# Mutating a nanobody against a YbaB/EbfC family protein

The target was a YbaB/EbfC family nucleoid-associated protein from Streptosporangiaceae.

Target sequence: MFGFDLDPGDIREQDVDRAAEQAGRLEALLAEQEERLAGIVGTGTGDRVQVKASAAVDGRVLEVVLGPQAAREGSHVLAEEILLAVRRAQDDTRRQAEALLSAAVQEAVPGLDLAALDEQLNRPG

Starting nanobody, numbered sequentially along the chain: QLQLVESGGGLVQAGGSMRLSCAASRNKSILIAGWHRQAPGKQRELVAKIKFRSTDYADSVKGRFTISRDNTKNTVYLQMNSLKVEDTAVYYCADVQKDANMVYWGQGTQVTVSS

Nothing here was measured experimentally; all structures and binding effects are computational predictions.

## Trial 1: K51→Q

The binder's K51, in CDR2, lay against target E98 and formed salt bridges with both E98 and D118. K51→Q weakened predicted binding, and the starting sequence remained the working design. The variant could not be placed reliably on the target. Glutamine is polar but neutral, so the likely cost was the loss of a positive charge between two carboxylates.

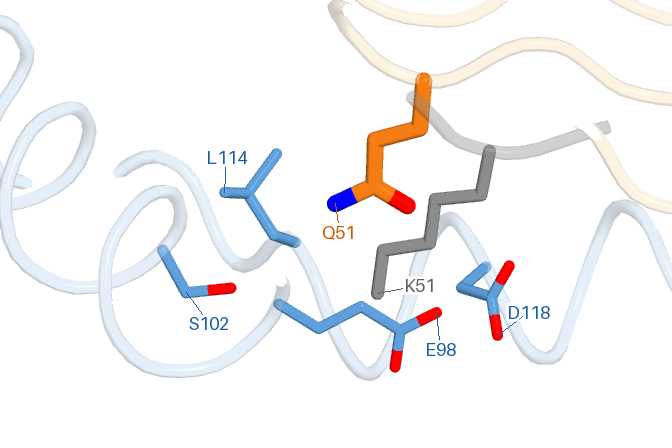
K51→Q near target E98, S102, L114 and D118, with the old side chain in gray, the new one in orange and target residues in blue. Only one of the repeated predictions is pictured each time, with dashes for its possible hydrogen bonds; the text counts only contacts that most of the models share.

## Trial 2: L31→D and N101→D

Binder L31, in CDR1, touched target L26, V105 and L114. N101, in CDR3, contacted target L112 and hydrogen-bonded to the backbone of G111 and D113. When introduced together, the two aspartates severely impaired modelled binding, and neither was kept. No dependable pose emerged. Burying a carboxylate among hydrophobic side chains is costly, which made position 31 a plausible culprit, but the two effects were not separated.

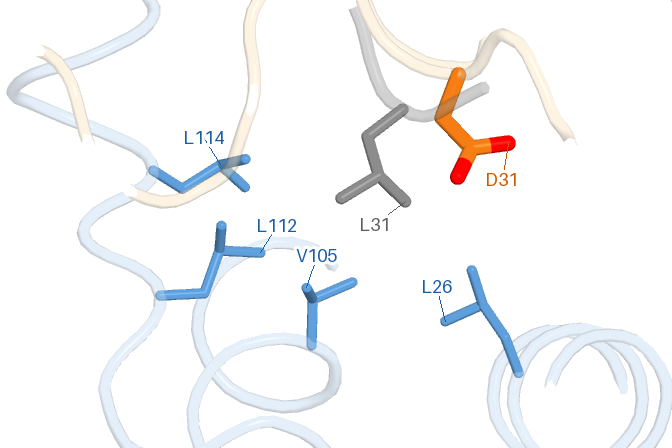
L31→D laid onto the earlier design's pose, with target L26, V105, L112 and L114.

## Trial 3: I32→D and K51→Y

CDR1 residue I32 rested against target L114 and D118, while binder K51 bridged target E98 and D118. Compared with the working design, the predicted outcome was a large loss, and the pair was dropped. The binding geometry was uncertain. Adding an acid beside target D118 while removing its lysine partner probably made this surface a poor electrostatic match.

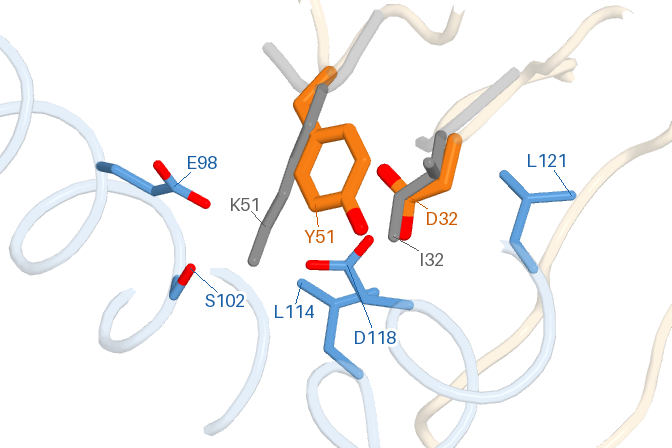
K51→Y and I32→D laid onto the earlier design's pose, with target E98, S102, L114, D118 and L121.

## Trial 4: S29→D

S29, in CDR1, only grazed target A23 and L26. With S29→D present, the binder's hold was predicted to tighten, and the mutation entered the working design.

D29 settled against target L26 and hydrogen-bonded to its backbone. A carboxylate is a good acceptor for backbone amides, which may explain the gain. Elsewhere, binder R53 picked up target L30, while binder K98 left target L26 and ended up near the like-charged R25.

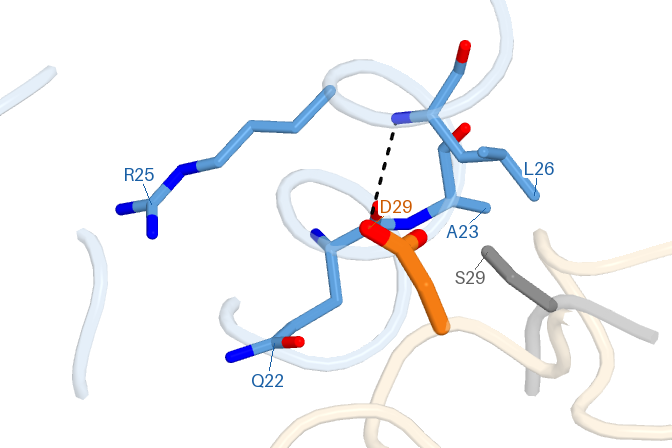
S29→D beside target Q22, A23, R25 and L26.

## Trial 5: K28→V and K98→L

K28, in CDR1, had no consistent target contact. K98, in CDR3, touched target V109 and sat close to R25. The two mutations made for a better predicted binder, and both were carried forward.

V28 met target A20, and binder L98 lay among target L26, V105 and L112. The pose shifted: binder L31 reached target L30, binder R53 moved from target L30 to L37, and binder I32 lost target D118. Replacing a repelled charge with a leucine suited to the hydrophobic patch probably helped, although neither mutation was tested alone.

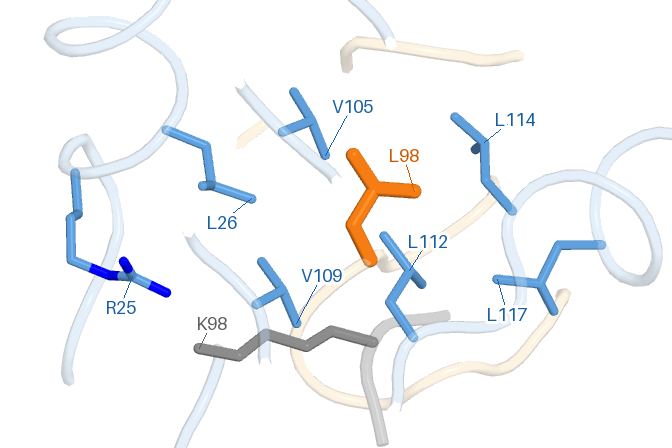
K98→L among target R25, L26, V105, V109, L112, L114 and L117.

## Trial 6: G34→R

G34, in CDR1, made only glancing contact with target L121. G34→R sharply weakened computed binding and was discarded. There was no trustworthy pose to inspect, but arginine likely needed far more room than glycine had left at this part of the interface.

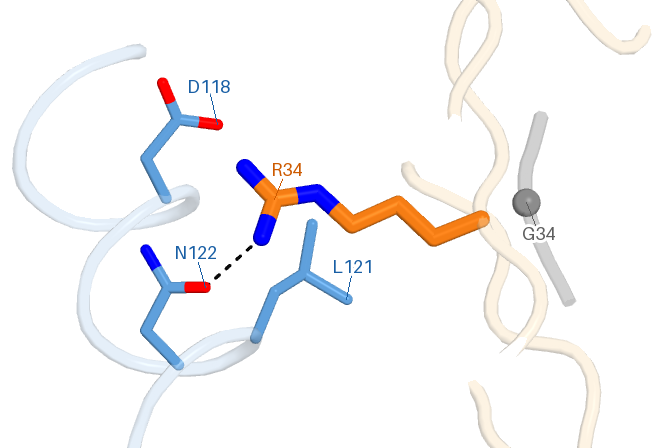
G34→R near target D118, L121 and N122.

## Trial 7: M102→V

CDR3 residue M102 leaned on target R12. In this binder, M102→V had essentially no effect on predicted binding, so the working design kept methionine. The valine only brushed target L117, suggesting that the R12 contact had contributed little.

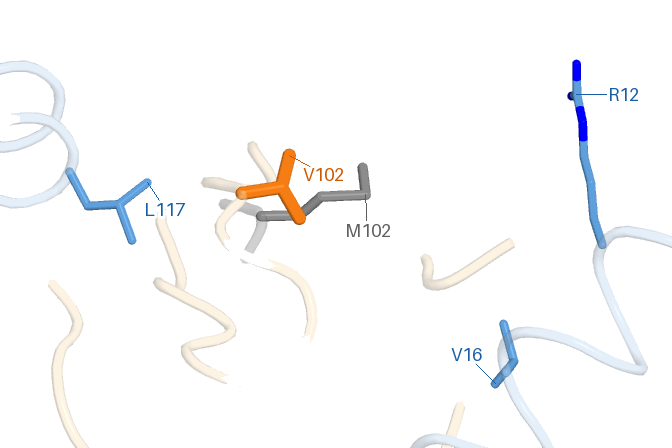
M102→V with target R12, V16 and L117.

## Trial 8: D29→S and N101→D

Binder D29 now touched target A23 and G24 and hydrogen-bonded to the backbone of G24 and L26, with the acidic E27 nearby. Binder N101 bonded to the backbone of target D113. Relative to the working design, the computed result was a loss, and both mutations were rejected.

The pose shifted, leaving S29 in faint contact with target A23, L26 and E27, and binder D101 just reaching target L117. Lost backbone hydrogen bonds were the likely cause. Trial 4 had already favored aspartate over serine at position 29, but the share due to N101→D remained unknown.

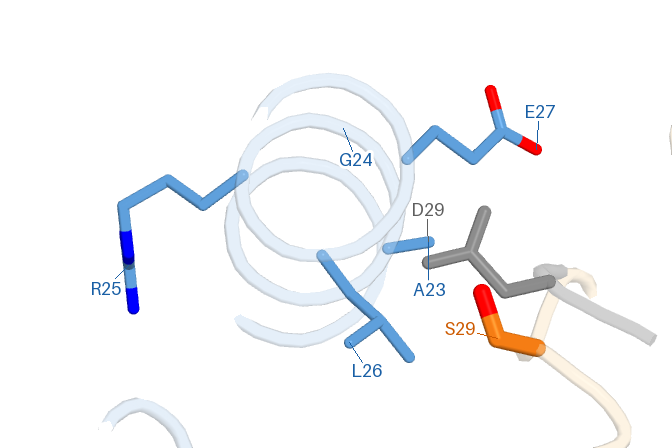
D29→S beside target A23, G24, R25, L26 and E27.

## Trial 9: K51→V

Binder K51 still paired with target E98 and D118. With valine in its place, the modelled hold loosened greatly, so lysine stayed. No reliable placement was found. Valine has neither the charge nor the reach to bridge those acids, and together with K51→Q this pointed to a need for the salt bridges.

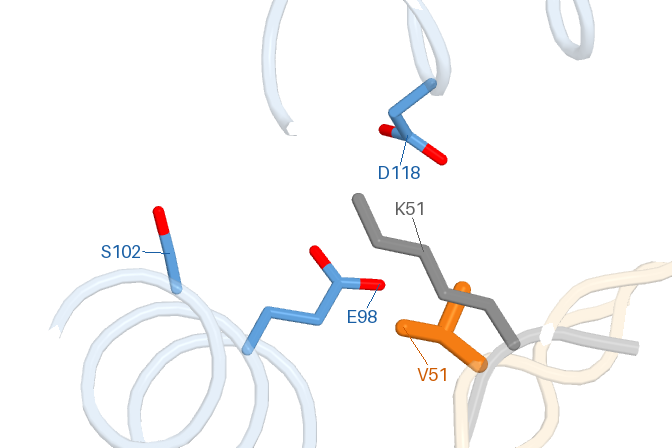
K51→V near target E98, S102 and D118.

## Trial 10: D29→K

This mutation reversed the charge of binder D29, which bonded to the backbone of target G24 and L26 and lay close to E27. D29→K made for a far worse predicted binder and was not retained.

K29 touched target E27 but made no backbone hydrogen bonds. Binder F52 also lost target L30, and binder D99 lost its salt bridge to target R25. Accepting hydrogen bonds from the backbone apparently mattered more here than complementing a neighboring charge.

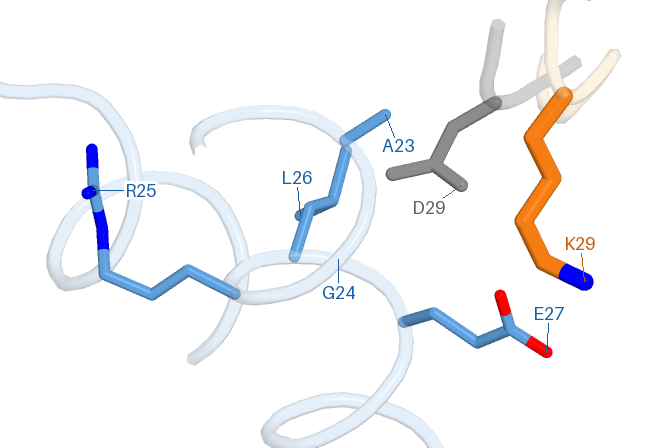
D29→K beside target A23, G24, R25, L26 and E27.

## Trial 11: K49→A and D99→F

K49, in CDR2, formed a salt bridge with target D118, lay along L121 and hydrogen-bonded to N122. D99, in CDR3, touched target A19 and paired with R25. The double mutation greatly weakened predicted binding, leaving the working design unchanged. The variant had no well-defined pose. Each substitution removed a salt-bridging side chain, so either or both could have been responsible.

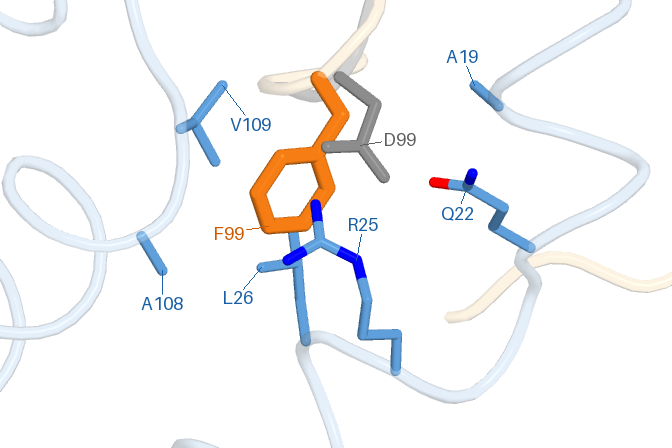
D99→F laid onto the earlier design's pose, with target A19, Q22, R25, L26, A108 and V109.

## Trial 12: D56→Y

D56, in CDR2, made no persistent contact with the target. Introducing tyrosine left computed binding about the same, and it was not adopted. Y56 did hydrogen-bond to target E98, but a peripheral hydrogen bond may do little more than replace one to water.

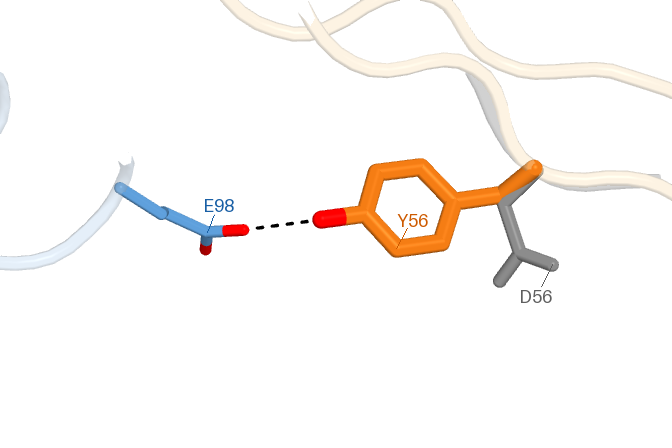
D56→Y with target E98.

## Trial 13: Q97→V

CDR3 residue Q97 lightly touched target A19. Against the working design, the predicted outcome for Q97→V was a gain, and the mutation was kept.

V97 made the same marginal contact, so its own interactions did not explain the result. The additions were in CDR1: V28 reached target A19, and binder D29 gained contact with target L26 and a hydrogen bond to the R25 backbone. The β-branched valine may have steadied the loops in a more suitable arrangement.

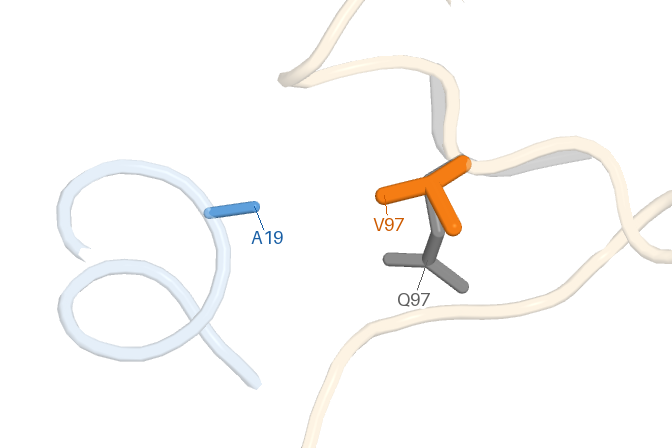
Q97→V with target A19.

## Trial 14: V96→M

V96, in CDR3, sat against target L117. With V96→M present, the hold was predicted to loosen substantially, and valine was retained.

M96 still touched target L117, and a few CDR1 contacts appeared. However, binder L2 and R26 both lost target V16, and the salt bridge from binder R26 to target D17 disappeared. The longer side chain may have nudged that edge of the binder away.

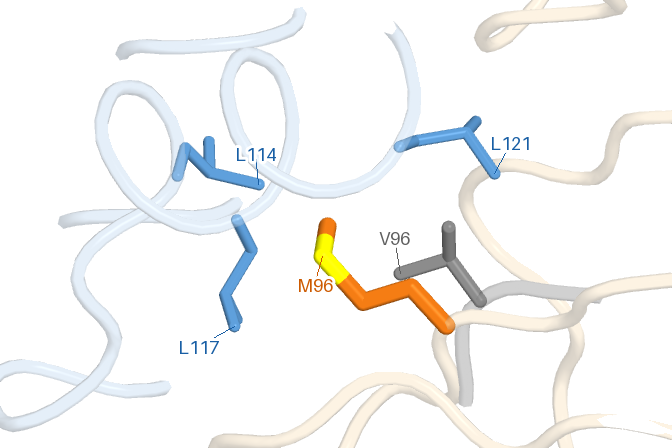
V96→M near target L114, L117 and L121.

## Trial 15: L31→Y

Binder L31 now nestled against target L26, E27 and L30. L31→Y made for a worse binder in the prediction, so leucine stayed.

Y31 kept target L26 and L30 and hydrogen-bonded to the E27 backbone, while binder N101 gained a bond to the backbone of target G111. Once more, binder L2 and R26 lost their contacts at target V16 and D17. Accommodating the ring perhaps cost more than the new bonds returned.

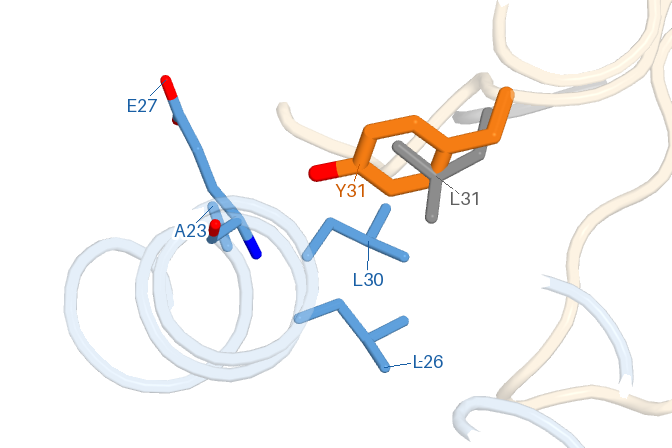
L31→Y beside target A23, L26, E27 and L30.

## Trial 16: V97→W and D99→V

In CDR3, V97 skimmed target A19, while binder D99 touched target A19 and L26 and paired with R25. Together the mutations weakened modelled binding, and neither was carried forward.

W97 contacted target L6, I11 and A19. Binder V99 met target F4, A19 and Q22, with a main-chain hydrogen bond to F4. The R25 salt bridge was gone, though, as were CDR1 contacts with target A20 and G24. Engaging the target's N-terminal segment apparently did not compensate, and neither mutation could be singled out.

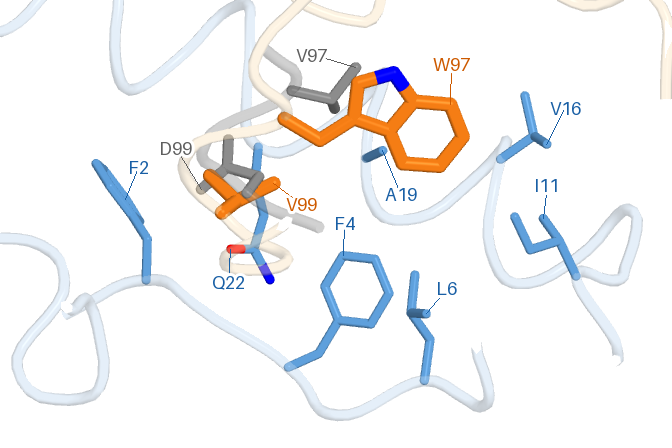
D99→V and V97→W with target F2, F4, L6, I11, V16, A19 and Q22.

## Trial 17: K49→R

Binder K49 engaged target D118, L121 and N122. When introduced into the working design, K49→R severely impaired predicted binding, and it was rejected.

R49 reproduced all three interactions, so the local contacts did not account for the drop. A few contacts were added nearby, but binder L2 and R26 again let go of the target's V16 and D17 region. The bulkier guanidinium may have altered how the binder sat, although the same loss after unrelated mutations made a specific cause hard to assign.

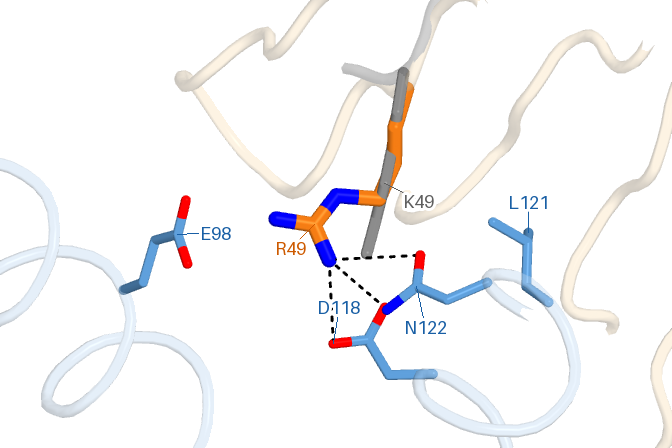
K49→R near target E98, D118, L121 and N122.

## The final design and what this target wants

The best design overall came from trial 13. It carried K28→V, S29→D, Q97→V and K98→L, and was predicted to bind far better than the start.

Final sequence: QLQLVESGGGLVQAGGSMRLSCAASRNVDILIAGWHRQAPGKQRELVAKIKFRSTDYADSVKGRFTISRDNTKNTVYLQMNSLKVEDTAVYYCADVVLDANMVYWGQGTQVTVSS

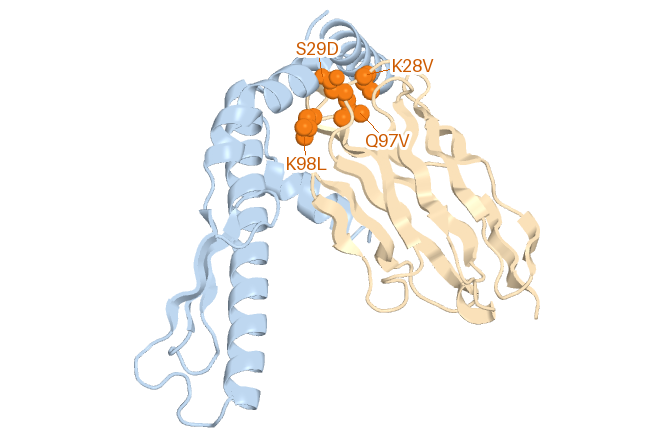
The whole final complex, with the target in pale blue, the binder in pale orange and the side chains that differ from the start as orange spheres.

The predictions favored lysines at binder positions 49 and 51, both facing target D118 and the latter also reaching E98. They favored aspartate at binder position 29, where it bonded to the backbone of target G24, R25 and L26. Binder D99 paired with target R25, although it was only ever changed alongside another residue.

The target's hydrophobic surface, including L26, L30, V105, L112 and L117, was covered by binder L31, F52, V96 and L98. F52 was never varied, and at the other three positions the favored designs had compact aliphatic side chains. They also had valine at 28, next to target A19 and A20, and at 97, where the benefit seemed indirect. Binder positions 56 and 102 each tolerated the one substitution tried.

The predictions argued against neutralizing binder K51, putting lysine at 29, or adding bulk at 31, 34, 49 or 96, even through a swap as conservative as lysine to arginine. Acids at 31, 32 and 101 also looked unfavorable, though only in paired mutations. Extra contacts did not by themselves improve predicted binding, especially when an existing salt bridge was lost in exchange.